A tryptophan near the N-terminus of the target, the molecular chaperone DnaJ from Desulfovibrionaceae, marked the strand against which a 65-residue minibinder was modelled.

Target sequence: MRWYGIDDLSAEDTARLAQALKDMELSSGMDGLYWLPVPEARLSPVQREHQADCGPYVLGLELEEHSLRLELLVRARGRLRCDCVHYAGPELRAHMIAYLEQLLVDLGITG

Starting binder: DNEAIERYKEKANFPYLKVERIGNIVRIEASKESPRGYYLIQVDYDYLEKHLDDILAEIEEIVAL

This is the structural model for those sequences.
């Protein structure tokens, strides 16, 4: 299993991040879990073919009081099981990590 | 016996590296010099032993960002 993790965040910073994600309508419906959308241009070929049935595609972002973990598995929200569910390739994971880091910067979260 | 873990540590060259074993589970944390964030990989010990070079290459690629 594979994640990108940040530890040693303040409870105030994680609360600010959680609120921002809620405001962006990215809540999963489960406490502490949010969905980061994968841009269509960065889907793998099988994901692009499947998106009408299996999409949208997301990475799971888990927030705790003092930490976060971004799971690097690309999940299909439209189906529980499919061959299109696989780990992010190098380009996608670099993009998603950069997106997360920029969001933290925009919120003034320095880590 | 932790031969696969020791071989991994000998080959790995990351500024931040933490490898822990809990039973048959191995957790690897790695990052650049000033880790705000780190990659966390959790694998079975048998998987690490069989795929050591592949796991090392994956982490090196990820850490290079």
């Amino acid at each position: 299993m594979r994640w990108y993790g940040i530890d040693d965040l303040s409870a105030e910073d994680t609360a600010r991040l959680a609120q921002a994600l809620k405001d962006m309508e990215l809540s999963s419906g489960m406490d502490g879990l949010y969905w980061l959308p994968v841009p269509e241009a960065r889907l793998s070929p099988v994901q692009r073919e499947h998106q009408a049935d299996c999409g949208p595609y997301v990475l799971g972002l888990e927030l705790e009081e003092h930490s976060l973990r971004l799971e690097l598995l690309v999940r299909a929200r439209g189906r529980l099981r499919c061959d299109c569910v696989h780990y992010a390739g190098p380009e996608l994971r670099a993009h998603m990590i950069a997106y997360l880091e920029q969001l933290l910067v925009d919120l003034g979260i320095t880590g | 016996d932790n031969e696969a873990i020791e071989r991994y540590k000998e080959k790995a060259n990351f500024p931040y590296l933490k490898v822990e074993r809990i039973g048959n589970i191995v957790r690897i944390e790695a990052s650049k010099e000033s880790p705000r964030g780190y990659y966390l990989i959790q694998v079975d010990y048998d998987y690490l032993e069989k795929h050591l070079d592949d796991i090392l290459a994956e982490i090196e690629e990820i850490v290079a960002l």

The binder's third strand paired with the target backbone at Met1, Trp3 and Gly5, while its second helix reached target Arg2, Pro90 and Arg93. All structures and binding changes here were predicted by computation, and none was measured. Each candidate was compared with the parent, the best design up to that point.

The L65Q candidate was predicted to bind about as well as the parent. Leu65, at the binder's C-terminus, had only grazed target Ala94 and Ile97, and glutamine rested against target Pro90 instead. This exchange of peripheral contacts was not kept.

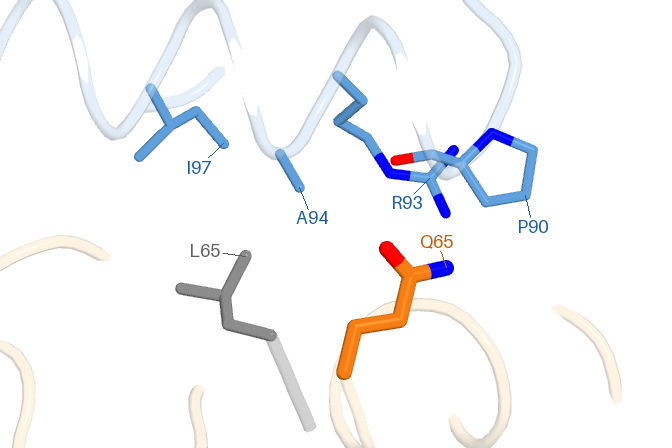
L65Q, with the old side chain in gray, the new one in orange, and target Pro90, Arg93, Ala94 and Ile97 in blue. Here and below, any dashes link polar atoms that lie close in one sampled model; a bond that most other predictions lack is treated as absent in the text.

With R36H, the modelled association seemed to hold. Arg36, in a binder loop, had touched target Ile6 and Leu104, formed a salt bridge with Glu101 and hydrogen-bonded to the backbone of Ile109 and Thr110. Histidine retained only the Ile6 contact and a hydrogen bond to Glu101, suggesting that arginine's longer reach added little. Arg36 stayed.

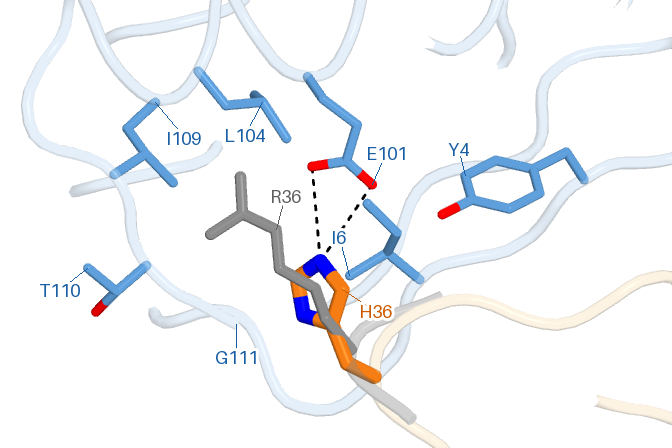
R36H among target residues including Ile6, Glu101, Leu104, Ile109 and Thr110.

With E61I present, the binder's computed grip was about the same. Glu61, on its second helix, had lain against target Pro90 and paired with the charge of Arg93, whereas isoleucine scarcely reached Arg93. The salt bridge appeared dispensable, as ion pairs competing with water often are. The parent was unchanged.

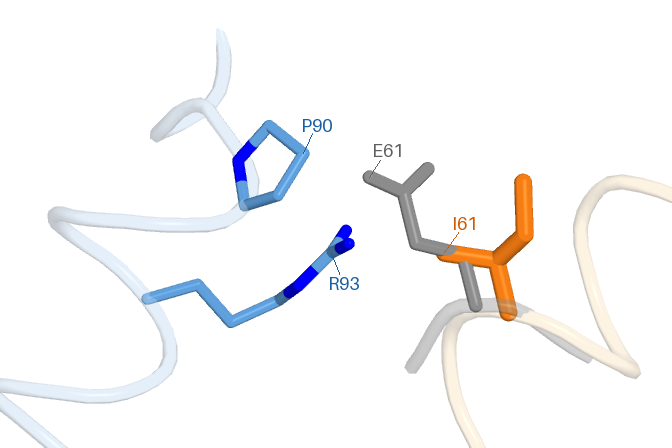
E61I beside target Pro90 and Arg93.

When G37R and I62M were made together, the target was predicted to be held more tightly. Gly37, on the binder's pairing strand, had made little contact. Arginine lay against target Tyr4, Ile6 and Glu101, formed a salt bridge with Glu101 and hydrogen-bonded to the Gly111 backbone. On the binder's helix, Met62 leaned on target Arg93 as isoleucine had.

Binder Arg36 meanwhile left target Ile6, Glu101 and Ile109, gaining a backbone hydrogen bond with Asp7 and contact with Asp8, and binder Glu29 came near the like charge of target Asp7. Filling the space beside glycine and extending the strand pairing offered a plausible explanation, but neither replacement was tested alone. Both were carried forward.

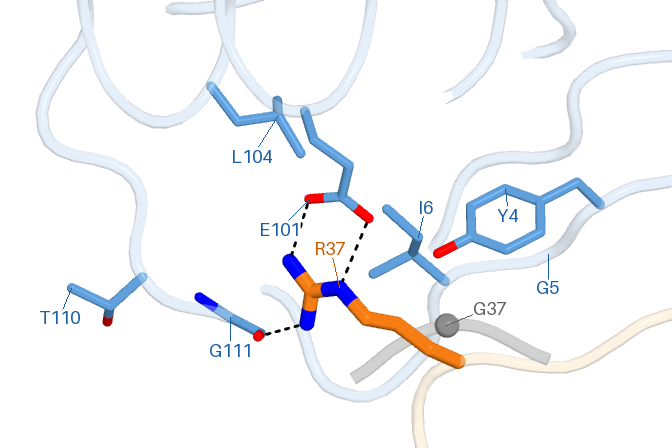
G37R among target residues including Tyr4, Ile6, Glu101 and Gly111.

Under L65Q, now made on this parent, predicted binding improved. Binder Leu65 had no consistent target contact here, while glutamine hydrogen-bonded to target Arg93 and the Pro90 backbone. It had formed neither bond in the earlier candidate, so its value probably depended on the surrounding residues letting the amide reach these partners. Gln65 was kept.

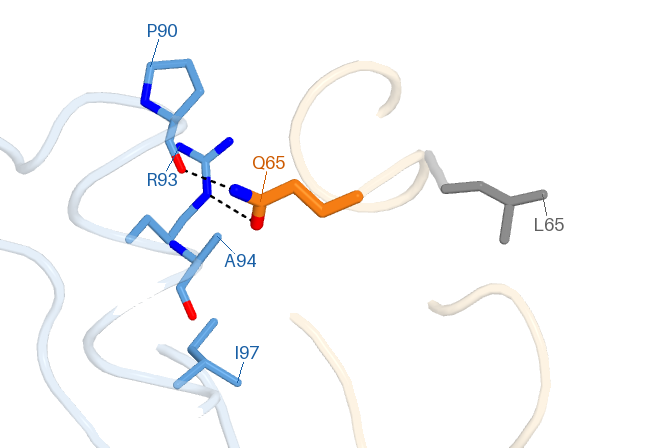
L65Q near target Pro90, Arg93, Ala94 and Ile97.

Candidate E61Q behaved in the prediction as the parent's equal. The neutral amide gave up the salt bridge and only brushed target Arg93, while binder Arg36 gained a hydrogen bond to the backbone of target Asp8. As with isoleucine, removing this charge had no evident cost or benefit, and Glu61 remained.

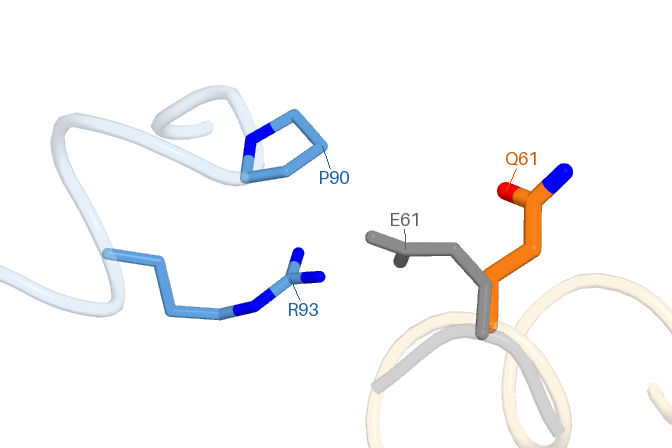
E61Q beside target Pro90 and Arg93.

The M62L candidate was judged equivalent to the parent in computed binding. Leucine sat against target Arg93 as methionine had, although binder Gln65 lost its hydrogen bonds to target Pro90 and Arg93. That loss cautioned against treating those bonds as the whole explanation for the gain from L65Q. Met62 was retained.

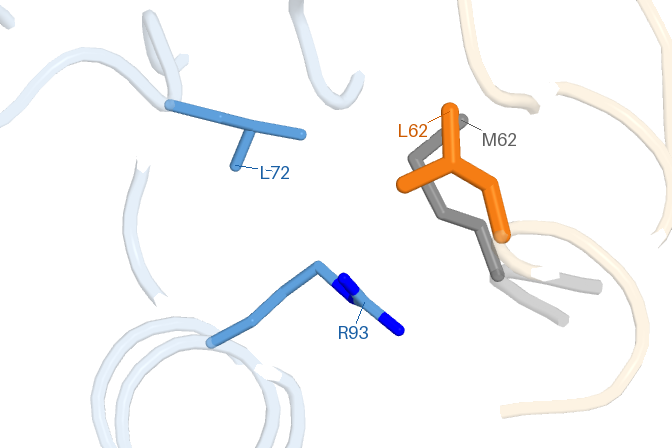
M62L with target Leu72 and Arg93.

With I41F, the predicted association seemed unchanged. Both side chains extended from the binder's pairing strand to lie against target Arg2. The ring found no additional partner, so its extra bulk was apparently tolerated without being useful, and Ile41 stayed.

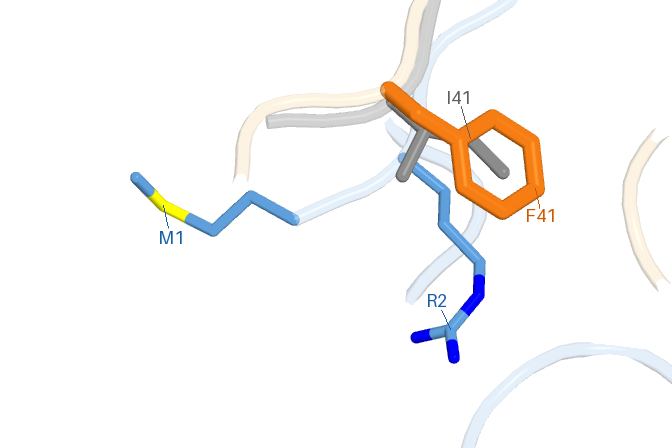
I41F beside target Met1 and Arg2.

Once Y39F was present, the binder's modelled hold tightened. This strand residue nestled against target Tyr4, Leu72 and Ile97 both before and after, so the contacts alone did not explain the gain. One inference was that the largely nonpolar patch suited a ring without a hydroxyl, a group that is costly to bury without a hydrogen-bond partner. Phe39 passed into the parent.

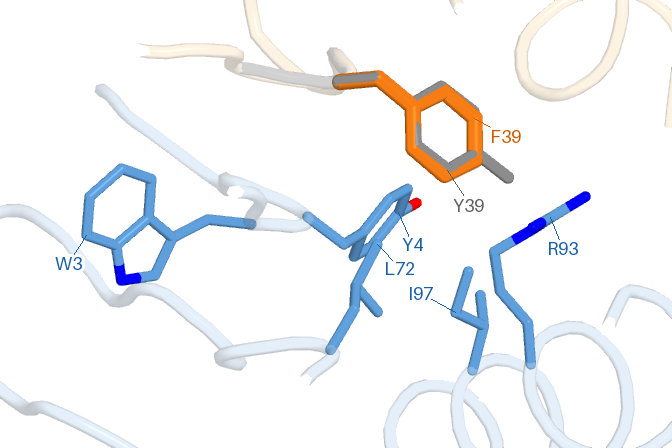
Y39F with target Trp3, Tyr4, Leu72, Arg93 and Ile97.

With Q42Y in place, the target was expected to be held more weakly. Binder Gln42 had shared a backbone hydrogen bond with target Met1 and touched Trp3. Tyrosine preserved both and added packing against Met1, leaving no lost contact to account for the decline. It was not kept.

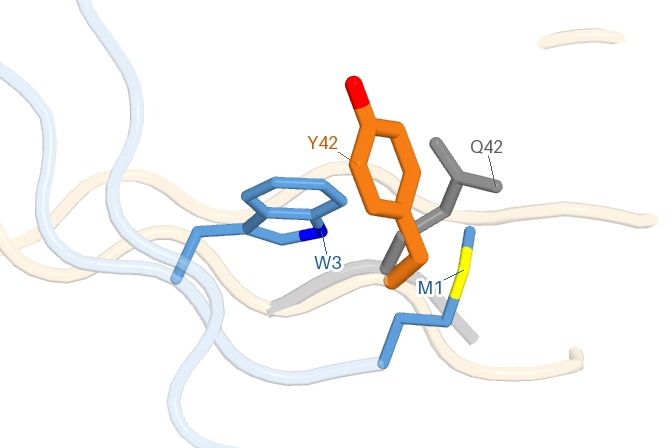
Q42Y beside target Met1 and Trp3.

Under Q42F, computed binding was impaired. Phenylalanine made the same contacts with target Met1 and Trp3 as tyrosine had, which argued against blaming the hydroxyl. A bulky ring perhaps fitted this end of the strand less well than a flexible amide. Gln42 remained.

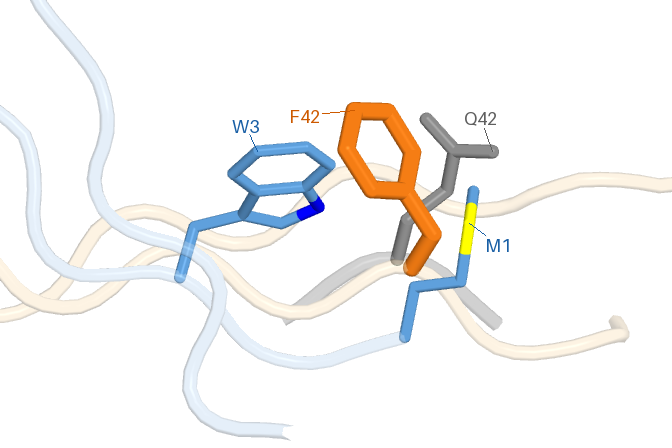
Q42F beside target Met1 and Trp3.

Candidate F39A behaved as a far weaker binder in the prediction. The ring's contacts with target Tyr4, Leu72 and Ile97 vanished, and alanine merely skimmed Trp3. Binder Arg37 also lost target Tyr4, and binder Gln65 lost its hydrogen bonds to the target. New contacts from binder Met62 and Gln65 to target Leu72 and Ile97, respectively, did not compensate. The ring probably both filled the patch and positioned its neighbours, and the parent kept it.

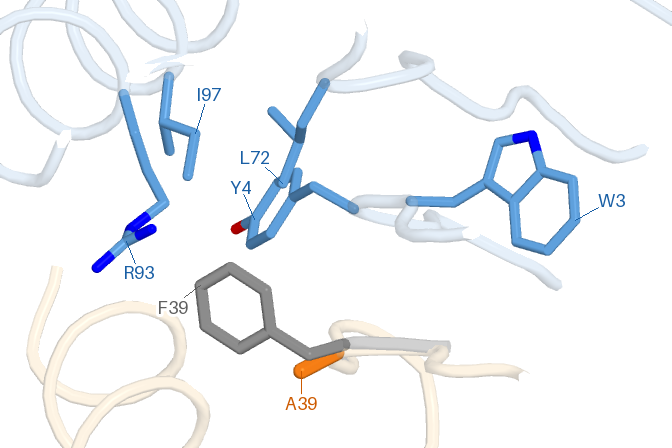
F39A with target Trp3, Tyr4, Leu72, Arg93 and Ile97.

The Y38N candidate was predicted to bind worse than the parent. Binder Tyr38 had covered target Gly5 and Asp7 and hydrogen-bonded to Asp7 and Arg69. Asparagine retained only the backbone pairing with Gly5, while binder Glu61 gained contact with target Pro90. The lost side-chain contacts, asparagine's low preference for strands, or the two together could have been responsible. Tyr38 stayed.

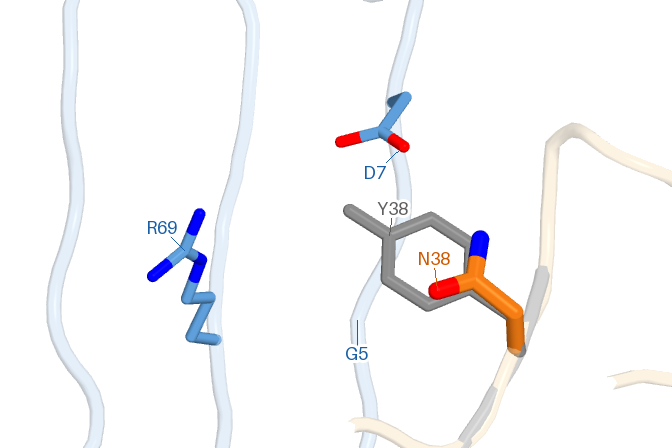
Y38N near target Gly5, Asp7 and Arg69.

With R36K, the computed association seemed to hold. Lysine reproduced arginine's backbone hydrogen bond with target Asp7 and its contact with Asp8. It also preserved a positive charge near those acidic residues, so the guanidinium group appeared unnecessary. The parent was left as it was.

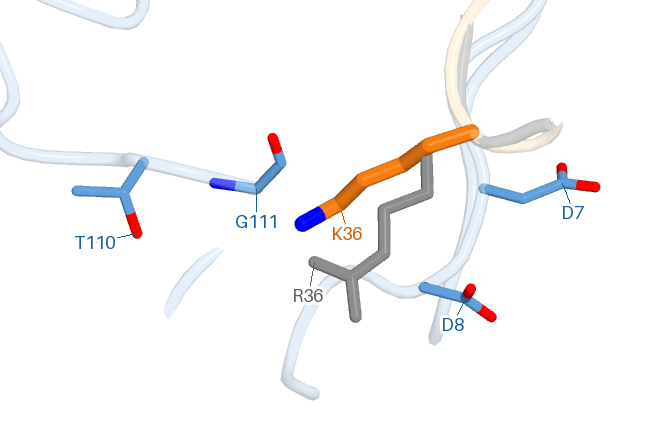
R36K with target Asp7, Asp8, Thr110 and Gly111.

With I59M present, the binder's predicted grip tightened. Neither side chain at this position on its second helix made lasting contact with the target, so the interface offered no direct explanation. Methionine may have altered how the helix settled against the rest of the binder. Met59 was carried forward.

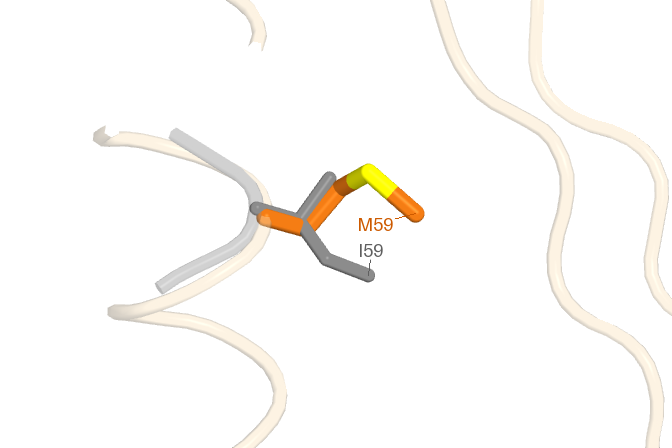
I59M, with no target residue close enough to be drawn.

When L40F was introduced, the target was predicted to be held far more weakly. Phenylalanine kept leucine's backbone pairing and packing with target Trp3 and also reached target Arg69, while binder Glu29 no longer sat near the like charge of target Asp7. None of this looked harmful in itself. The ring may have been too large to sit comfortably by Trp3 and Arg69, and Leu40 was retained.

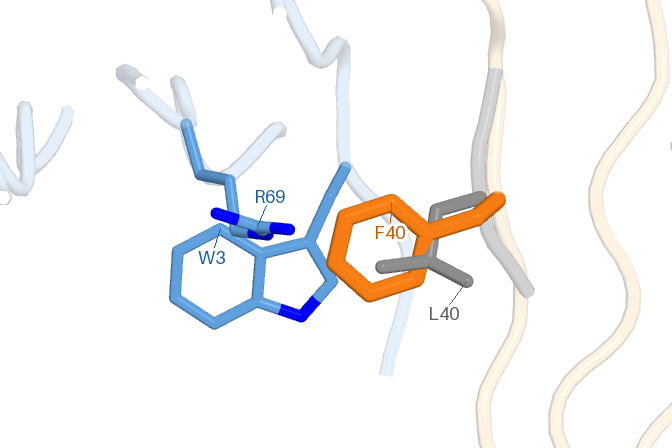
L40F beside target Trp3 and Arg69.

Under A57E, modelled binding was preserved. Neither alanine nor glutamate engaged the target from this position on the binder's second helix, so the added charge presumably had little to act on. The replacement was not kept.

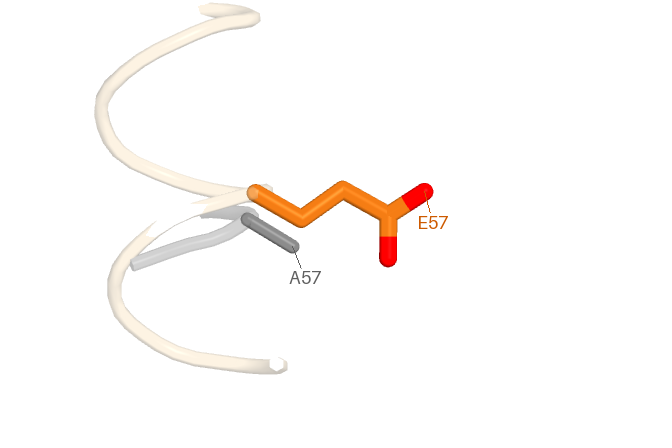
A57E, with no target residue near enough to be shown.

Candidate Y38T behaved as the parent's equal in the calculation. Threonine kept the backbone bond with target Gly5 but lost tyrosine's packing against Gly5 and Asp7 and its hydrogen bond to Asp7. Binder Arg36 gained a hydrogen bond to the target's Gly111 backbone. Since asparagine had shed similar contacts and fared worse, strand preference, which is high for both threonine and tyrosine, seemed the likelier distinction. The parent kept Tyr38.

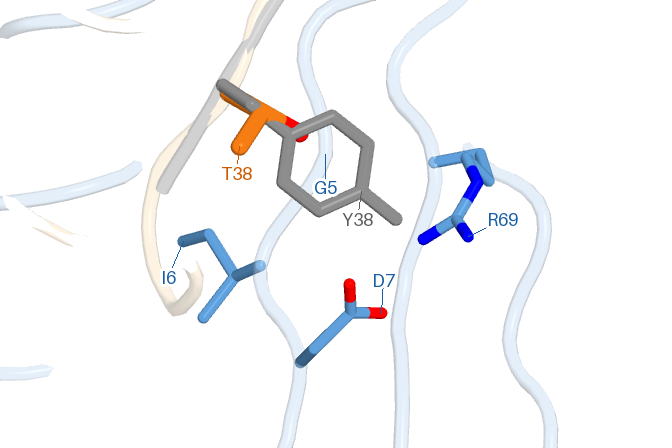
Y38T near target Gly5, Ile6, Asp7 and Arg69.

The L40V candidate was judged about equal to the parent in predicted binding. Valine maintained the backbone bond and packing with target Trp3, which binder Arg27 now also touched, and binder Glu29 was no longer close to target Asp7. Tolerance of a smaller aliphatic residue fitted the idea that phenylalanine had been too bulky. Leu40 stayed.

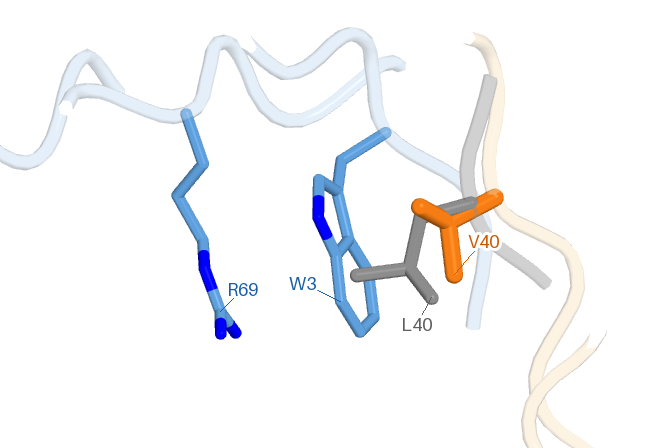
L40V beside target Trp3 and Arg69.

The best design overall carried G37R, Y39F, I59M, I62M and L65Q. It was predicted to bind far better than the starting binder, with a confidently modelled interface.

Final sequence: DNEAIERYKEKANFPYLKVERIGNIVRIEASKESPRRYFLIQVDYDYLEKHLDDILAEMEEMVAQ

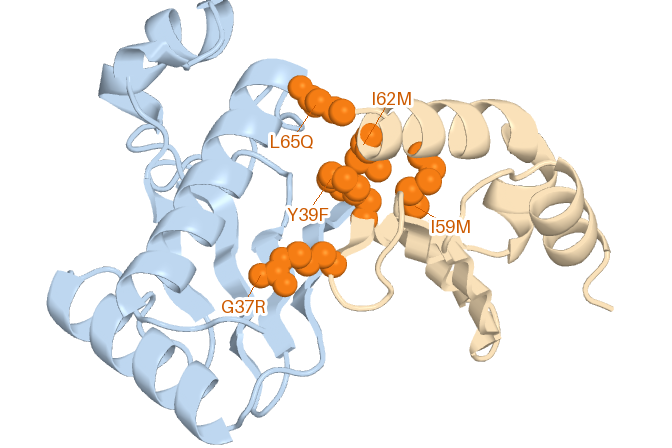
The whole final complex, with the target in pale blue, the binder in pale orange and the side chains that differ from the start as orange spheres.

The predictions favored a binder strand whose positions 38, 40 and 42 paired with the backbone of target Gly5, Trp3 and Met1, extended by a backbone bond from position 36 to target Asp7. Along that strand, they preferred phenylalanine at 39, against target Tyr4, Leu72 and Ile97, and a modest aliphatic residue at 40, against target Trp3. A strand-forming tyrosine or threonine served at 38, and glutamine at 42.

Around the strand, they favored Arg37 facing target Glu101 together with Met62 against target Arg93, although leucine served equally at 62. Gln65 helped once that pair was present, and Met59 helped without steady target contact. Binder positions 36, 41, 57 and 61 tolerated the replacements tried. The predictions weighed most heavily against alanine at 39 and phenylalanine at 40, and also against aromatic rings at 42 and asparagine at 38.